Side-chain swaps in a minibinder against a bacterial PDZ domain

A PDZ groove poses two chemical problems: a partner has to satisfy the exposed backbone of a β-strand, and it has to cover the nonpolar pocket beside it. In this target, a PDZ domain-containing protein from a Chloroflexota bacterium, the site also extended across a neighbouring surface of aromatic, aliphatic and charged side chains.

Target sequence: MVGVEGMGYAISINFANSIIEQLITKGYVVRPWLGVALHSVNQWLALRYDLATDKGAFITNVASDSPADEAGLAPGDVIVGINDTEISTAEDLIQAIHSSQIDQVVKITFWRSDNKNITYATLAESPPP

Starting binder, 84 residues: SLEEELAEAVEGLSREEFREFIFMLFFDVAYAGGKNGDSLEEIREMLEALKEEIQEYLEKEDDYDYLKDVEEVYNLFLRELKEV

Predicted structure:
């Protein structure tokens, strides 16, 4: 089961070697990138900000000129779907993005206030850390 | 004022409720920074400054148990603030 936090990477030595090779040659791992900072929605967050959902990935920050910025995503949006996958946590979204391809167009389903919306983002290459 | 909010929280909240209150403050600042268009690095600098200001107040009031709580919540908040 890929994406179980803390477990999947310890099992695959080929994956670990790929990560090591990228770090040696580039100084960082290149991954598909959306350009958001996130926190998982929970009960107190939903109540604090009067959110329309009690699950999802709350956007706290959108990086300038990122795929998310170009797609019109904004702080305060709550991502609840990517393509055919439901997003209940920030970790769900991270896993889905990292399982996608650079330059892939993804359908993002999100709440903005009381309105459920759809946008499309073209994933990019992660910037250096 | 932050000092007034901290005084009320220390007096009126359990330790667990205080930790939730502190997490909420860090979240509020991170979100406000995002809405203002600040970079994530600028937001992290603001969070560190806020942590230090809270800890200075608590140290002045001899609330040493709460000092540790603030540090732990700060580190938890930074770990839970994900990027992708």
């Amino acid at each position: 089961m890929v994406g179980v936090e803390g477990m999947g990477y310890a099992i695959s030595i080929n994956f670990a070697n790929s990560i090591i090779e990228q770090l040696i040659t580039k100084g960082y791992v290149v991954r598909p990138w959306l350009g958001v900072a996130l926190h998982s929605v929970n009960q107190w967050l939903a109540l604090r900000y009067d959110l329309a959902t009690d699950k999802g990935a709350f956007i706290t920050n959108v990086a300038s000129d990122s795929p998310a910025d170009e797609a019109g995503l904004a702080p305060g949006d709550v991502i609840v779907g990517i393509n055919d996958t439901e997003i209940s946590t920030a970790e769900d979204l991270i896993q889905a993005i990292h399982s996608s391809q650079i330059d892939q167009v993804v359908k993002i389903t999100f709440w903005r206030s009381d309105n459920k919306n759809i946008t499309y983002a073209t994933l990019a290459e992660s910037p250096p850390p | 004022s932050l000092e007034e909010e901290l005084a009320e929280a220390v007096e009126g909240l359990s330790r667990e409720e205080f930790r939730e209150f502190i997490f909420m403050l860090f979240f509020d600042v991170a979100y406000a920074g995002g809405k203002n268009g600040d970079s994530l690095e600028e937001i992290r600098e603001m969070l560190e400054a806020l942590k230090e200001e809270i800890q200075e107040y608590l140290e002045k009031e001899d609330d040493y148990d709460y000092l540790k709580d603030v540090e732990e919540v700060y580190n938890l908040f930074l770990r839970e603030l994900k990027e992708v």

All structures and changes in binding described here were predicted by computation, and none was observed experimentally.

The binder's C-terminal strand lay in the groove. Its K82 made backbone hydrogen bonds with target L38, while its V84 paired with target G35 and V36 and rested against L93, I94 and I97. Binder helix 2 covered the neighbouring surface through F23, M24, F27 and Y31, with D28 forming a salt bridge to target R48 and a hydrogen bond to Y49. Each design made one swap in the parent sequence, meaning the best binder up to that point, and was compared with it.

K82->G was predicted to be neutral. The lysine had lain against target A90 and I94 and formed a salt bridge with E91. Glycine gave these up but kept the backbone pairing with target L38, while contacts elsewhere shifted in both directions. This suggested that the main chain mattered more here than the side chain. The parent sequence was kept.

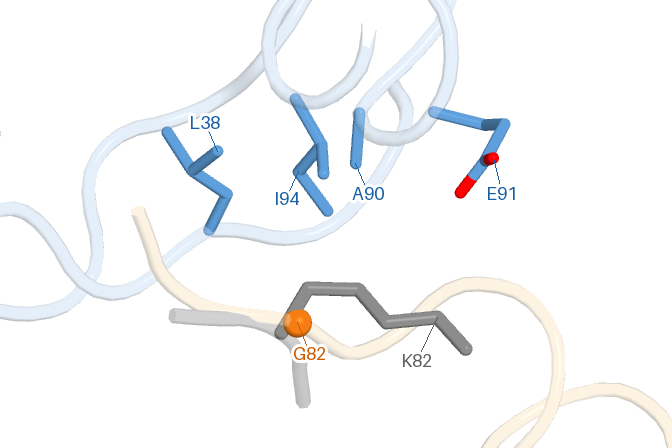
K82->G beside target L38, A90, E91 and I94, with the old side chain in gray, the new one in orange and target residues in blue. Here and below, any dashes link polar atoms that lie close in one sampled model; the text counts only contacts that most of the models share.

G34->L, in helix 2, was predicted to be strongly deleterious and was dropped. The glycine had only grazed target T60, N61 and P75. Leucine reached target A37 and N61, but binder F27 lost target H39, and both D28 and Y31 lost their contacts with target Y49. New contacts formed farther back along the helix, so the added bulk had probably pushed it out of its seat.

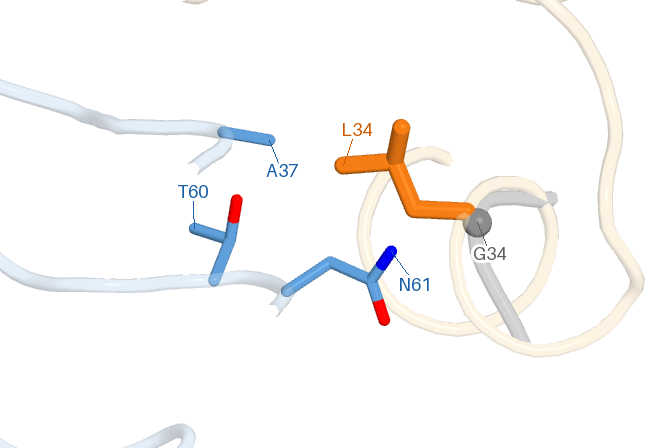
G34->L near target A37, T60 and N61, with the old binder laid onto the new pose.

F23->I was predicted to impair binding, and phenylalanine stayed. Its ring had rested on target H39, whereas isoleucine found no lasting partner, and the hydrogen bond from binder E80 to H39 also disappeared. The shorter, branched side chain apparently could not replace a flat ring against the histidine.

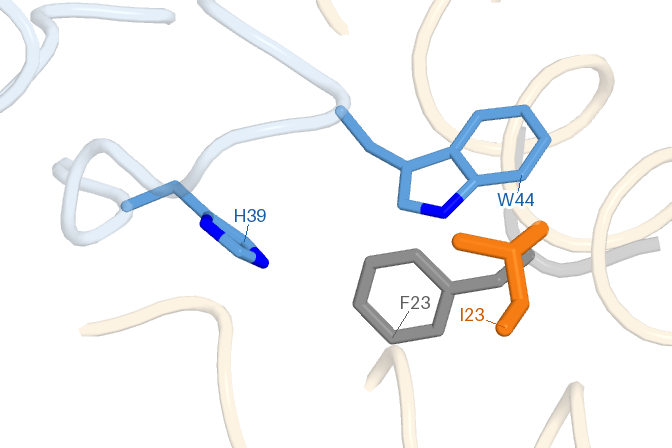
F23->I with target H39 and W44.

Y31->L was predicted to improve binding. The tyrosine, on helix 2, had touched target Y49, F58, P75 and G76. Leucine let go of G76 but kept the others, and binder M24 and K35 gained contacts with target L45 and P75, respectively. A smaller, wholly nonpolar side chain may have let the helix settle more closely onto this hydrophobic patch. This design became the parent sequence.

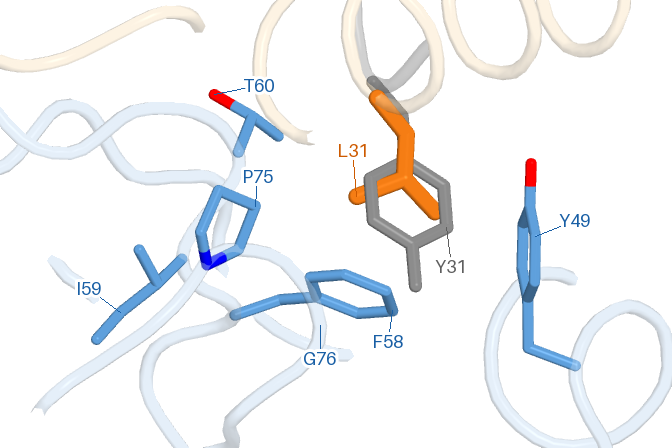
Y31->L among target Y49, F58, I59, T60, P75 and G76.

For D38->N, in a binder loop, the prediction was neutral. Both residues made the same backbone hydrogen bond to target N61, an interaction that did not appear to need the negative charge. Aspartate was retained.

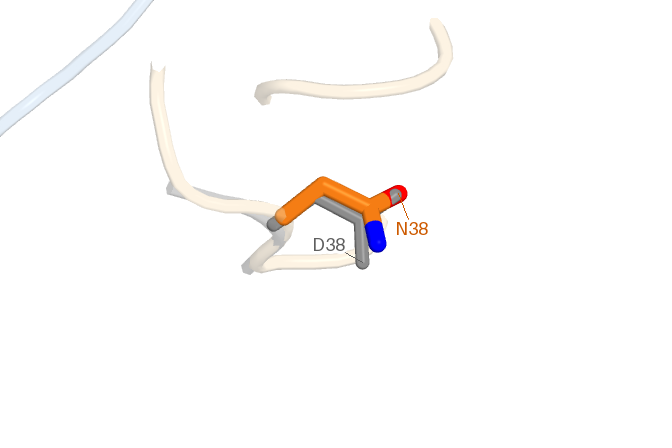
D38->N, with no target residue close enough to be drawn.

K82->M was also predicted to be neutral and was not carried forward. Methionine preserved the backbone pairing with target L38 and lay along A90, E91 and I94, but could form no salt bridge. As with glycine, losing the charge had no evident cost.

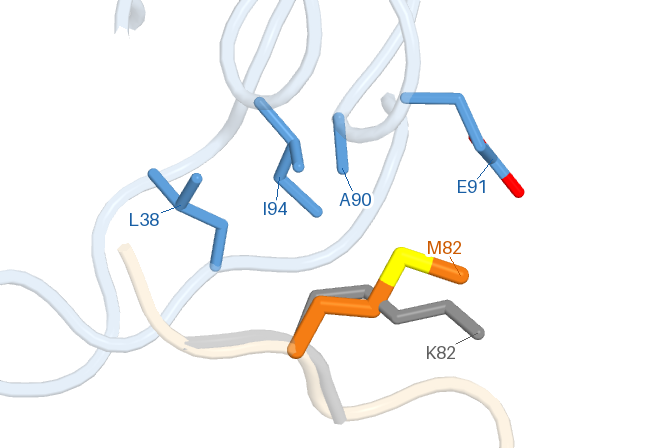
K82->M with target L38, A90, E91 and I94.

The swap E83->L, in the binder's strand, was predicted to leave binding about the same. Glutamate had only brushed target V36, A37 and I94. Leucine settled against target W33, V36, A37 and A63, and binder V84 gained a backbone pairing with target L34. However, binder K82 lost its pairing with target L38, and binder L40 left target A37. The gains and losses may have cancelled, and E83 stayed.

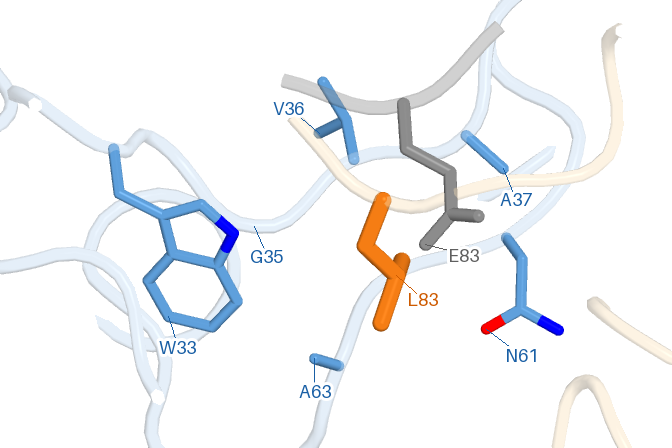
E83->L with target W33, G35, V36, A37, N61 and A63.

L81->I, in the loop leading into the strand, was predicted to be neutral. In this comparison both isomers touched target H39. Binder K82 lost its contact with target A90 and its salt bridge to E91, again suggesting that this ion pair contributed little. The parent sequence did not change.

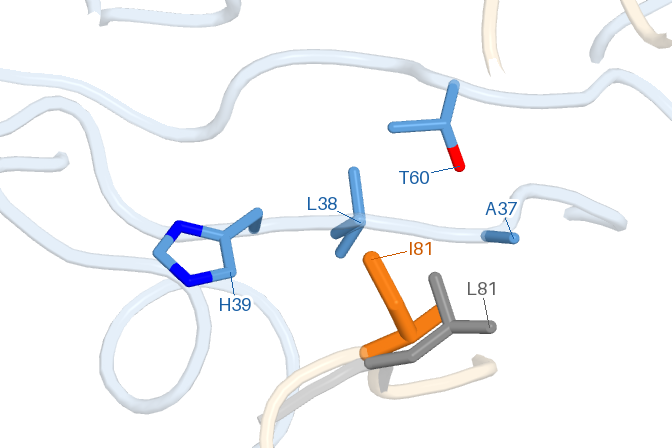
L81->I with target A37, L38, H39 and T60.

A neutral effect was predicted for E20->F, on helix 2. Glutamate already lay against target W44, and phenylalanine did the same without finding another partner. An aromatic neighbour for the tryptophan brought no apparent advantage, and the swap was set aside.

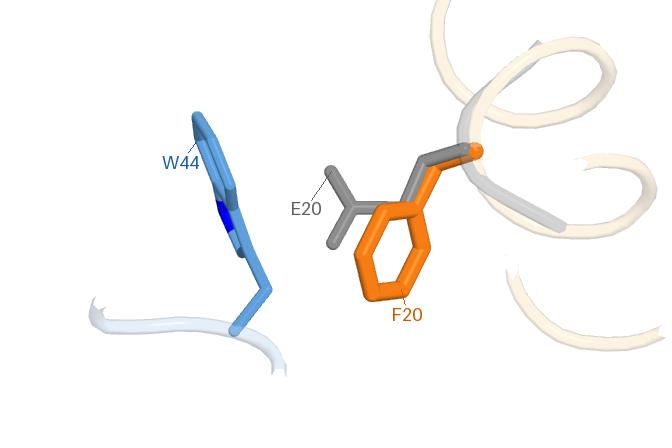
E20->F beside target W44.

F27->L was predicted to be neutral. The phenylalanine sat in the middle of the helix 2 interface, contacting target H39, L45, Y49, F58 and T60. Leucine kept only L45 and Y49. Binder D28 gained a backbone hydrogen bond to target Y49, while binder M24 lost target L45. The contacts did not explain why so much could be given up so cheaply. F27 was kept.

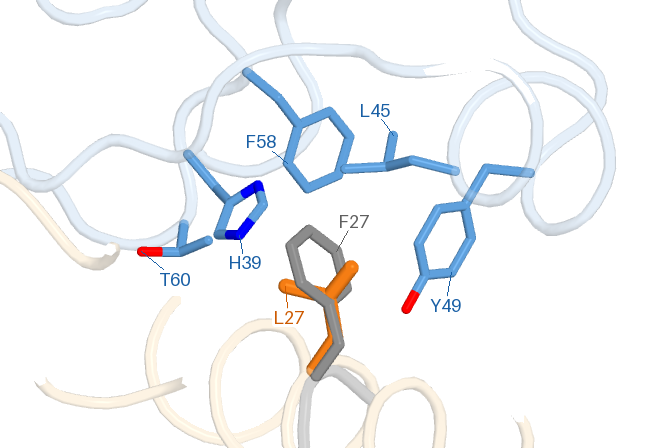
F27->L among target H39, L45, Y49, F58 and T60.

K82->F was predicted to make little difference to binding, so lysine remained. The ring covered target A90, E91 and I94 in place of the lysine and its salt bridge, and the pairing with target L38 persisted. Glycine, methionine and phenylalanine had now all been tolerated, with that backbone interaction as their common feature.

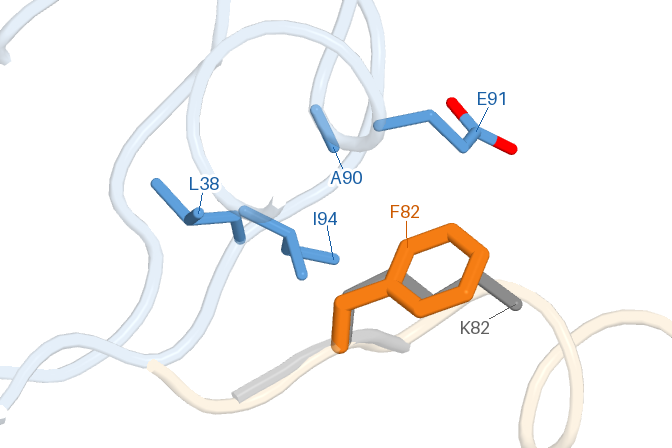
K82->F with target L38, A90, E91 and I94.

E83->W was predicted to be deleterious and was discarded. Tryptophan lay against target G35, V36, A37 and A63, where glutamate had made only glancing contact, and no loss appeared elsewhere. The contacts therefore did not account for the result. Since leucine had been tolerated, the large, rigid indole may have been awkward to fit beside the paired strands.

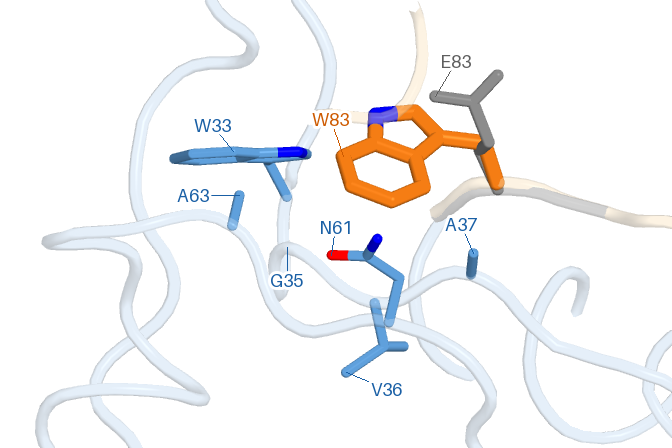
E83->W with target W33, G35, V36, A37, N61 and A63.

F27->W was predicted to impair binding severely. Tryptophan held on to target H39, L45 and T60 but lost Y49 and F58. Binder M24 also lost target L45, and the salt bridge from binder K82 to target E91 broke. Leucine had shed contacts here without penalty, so the likelier cause was an indole too large for the space under the helix. The swap was rejected.

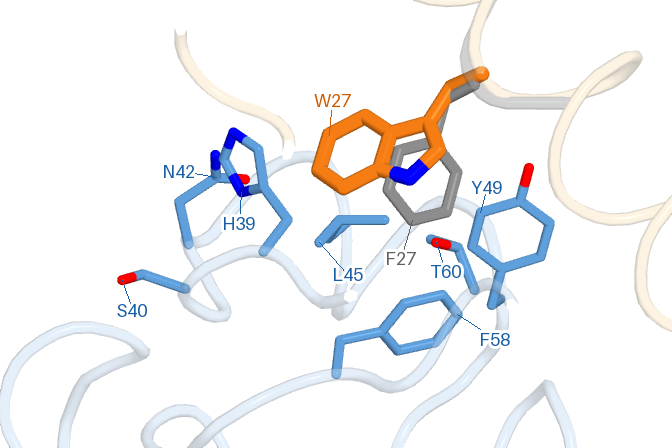
F27->W with target H39, S40, N42, L45, Y49, F58 and T60.

With E83->Q, the predicted effect was neutral. Glutamine skimmed target V36, A37 and I94 just as glutamate had, suggesting that the charge mattered little at this position. The parent sequence stood.

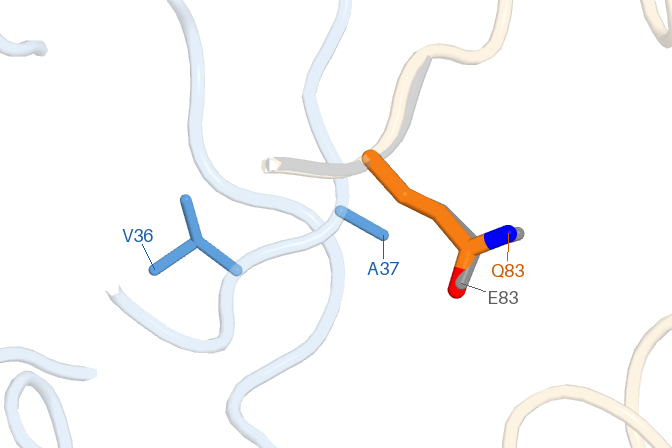
E83->Q beside target V36 and A37.

F27->H was predicted to be neutral as well. Histidine kept all of the phenylalanine's partners and added a hydrogen bond to target Y49. Binder M24 also reached Y49, and binder L81 reached target A37 and L38. The cost of burying a polar ring may have offset these gains. Phenylalanine stayed, and the series at this position pointed to a limit on size more than a need for one chemistry.

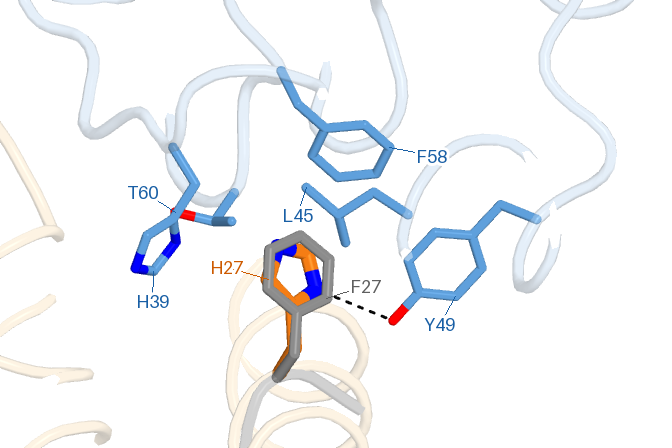
F27->H among target H39, L45, Y49, F58 and T60.

E20->R was predicted to be beneficial. Arginine lay against target W44, as glutamate had, so the contacts alone did not explain the gain. A guanidinium group can make a cation–π interaction with an indole, which would fit the lack of benefit from phenylalanine, but this was only an inference. The parent sequence now carried Y31->L/E20->R.

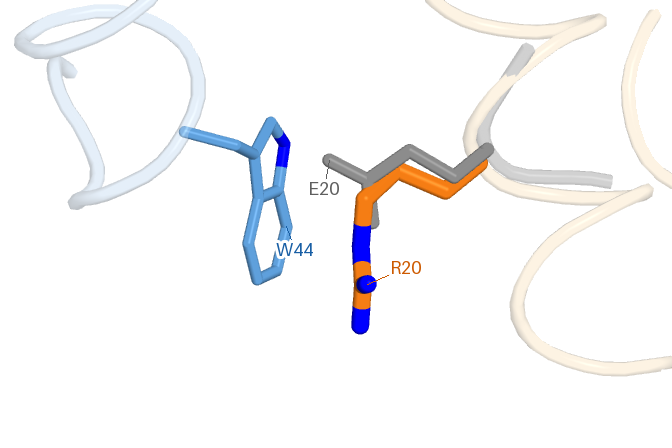
E20->R beside target W44.

L81->F was predicted to impair binding and was not kept. Leucine touched target T60 in this parent sequence, and phenylalanine retained that contact while adding A37. No lost interaction explained the decline. Given that isoleucine had been tolerated, the ring may have crowded the entrance to the groove.

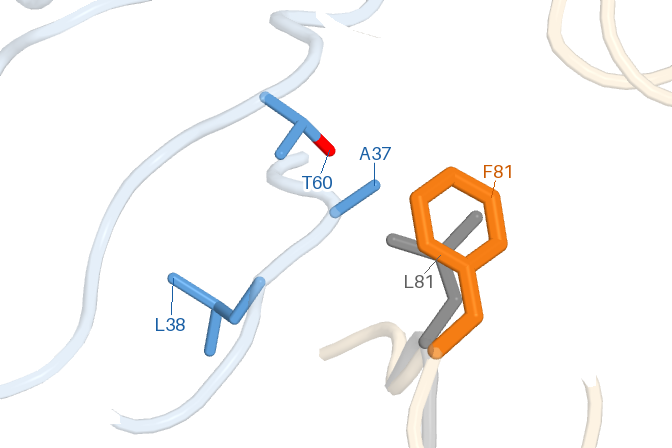
L81->F with target A37, L38 and T60.

The prediction for K35->R, on helix 2, was neutral. Both long, positively charged side chains rested on target P75, probably through their aliphatic portions, so the different end group offered little. Lysine was retained.

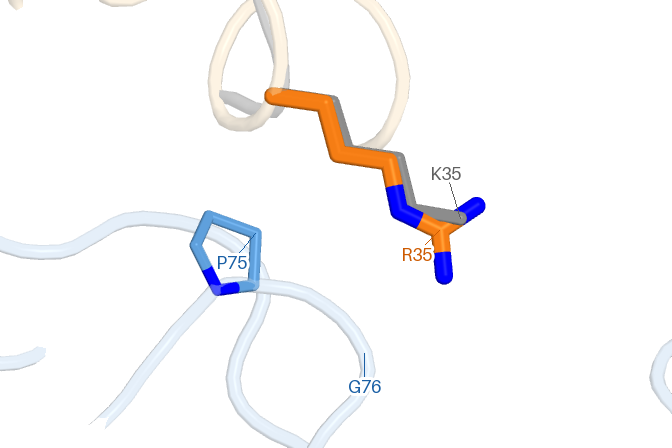
K35->R near target P75 and G76.

E41->R, on helix 3, was predicted to be neutral and was not adopted. Neither residue made a persistent contact with the target, which was consistent with a charge reversal away from the interface having little effect.

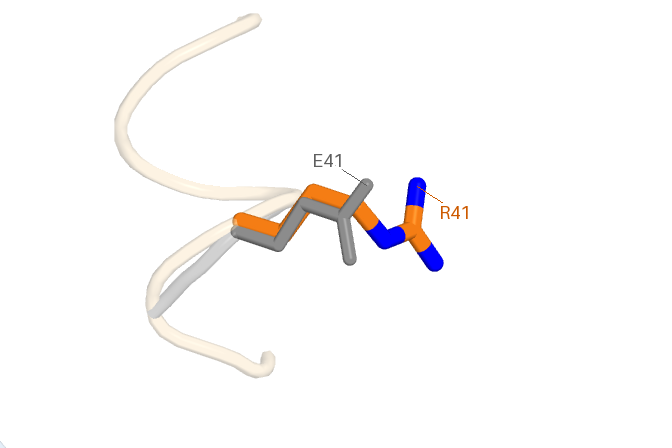
E41->R, with no target residue near enough to be drawn.

The best design overall carried Y31->L/E20->R. It was predicted to bind far better than the starting binder, and its interface was modelled with confidence.

Final binder: SLEEELAEAVEGLSREEFRRFIFMLFFDVALAGGKNGDSLEEIREMLEALKEEIQEYLEKEDDYDYLKDVEEVYNLFLRELKEV

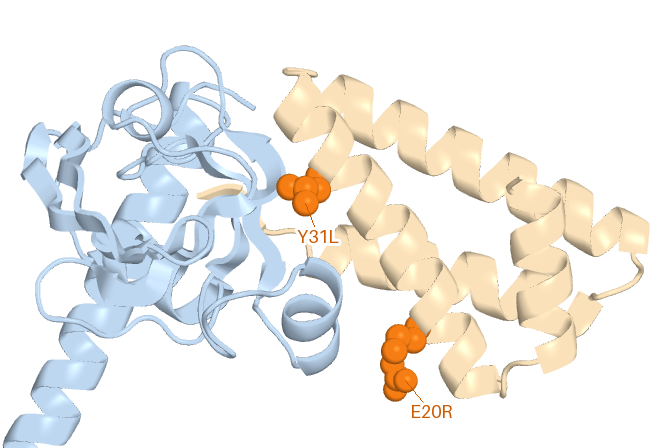
The whole final complex, with the target in pale blue, the binder in pale orange and the side chains that differ from the start as orange spheres.

Taken together, the predictions favored a binder with a strand in the groove and a closely seated helix beside it. In the strand, binder position 82 supplied backbone pairing with target L38 and accepted very different side chains, while V84 paired with target G35 and V36 and occupied the pocket of L93, I94 and I97. On the helix, binder M24 covered target W44, L45 and R48, and D28 engaged R48 and Y49. V84, M24 and D28 were never swapped, so their importance rested on the modelled structures alone.

Among the binder positions that were varied, the predictions favored arginine at 20 against target W44, phenylalanine over isoleucine at 23 against H39, and leucine over tyrosine at 31 against Y49, F58 and P75. Position 27 accepted phenylalanine, leucine or histidine, and position 81 accepted leucine or isoleucine. Changes of charge at 38, 41, 82 and 83 brought no predicted gain by themselves. The main thing to avoid was excess bulk: leucine in place of glycine at 34, tryptophan at 27 or 83, and phenylalanine at 81 were all predicted to impair binding, even where the new side chain touched more of the target.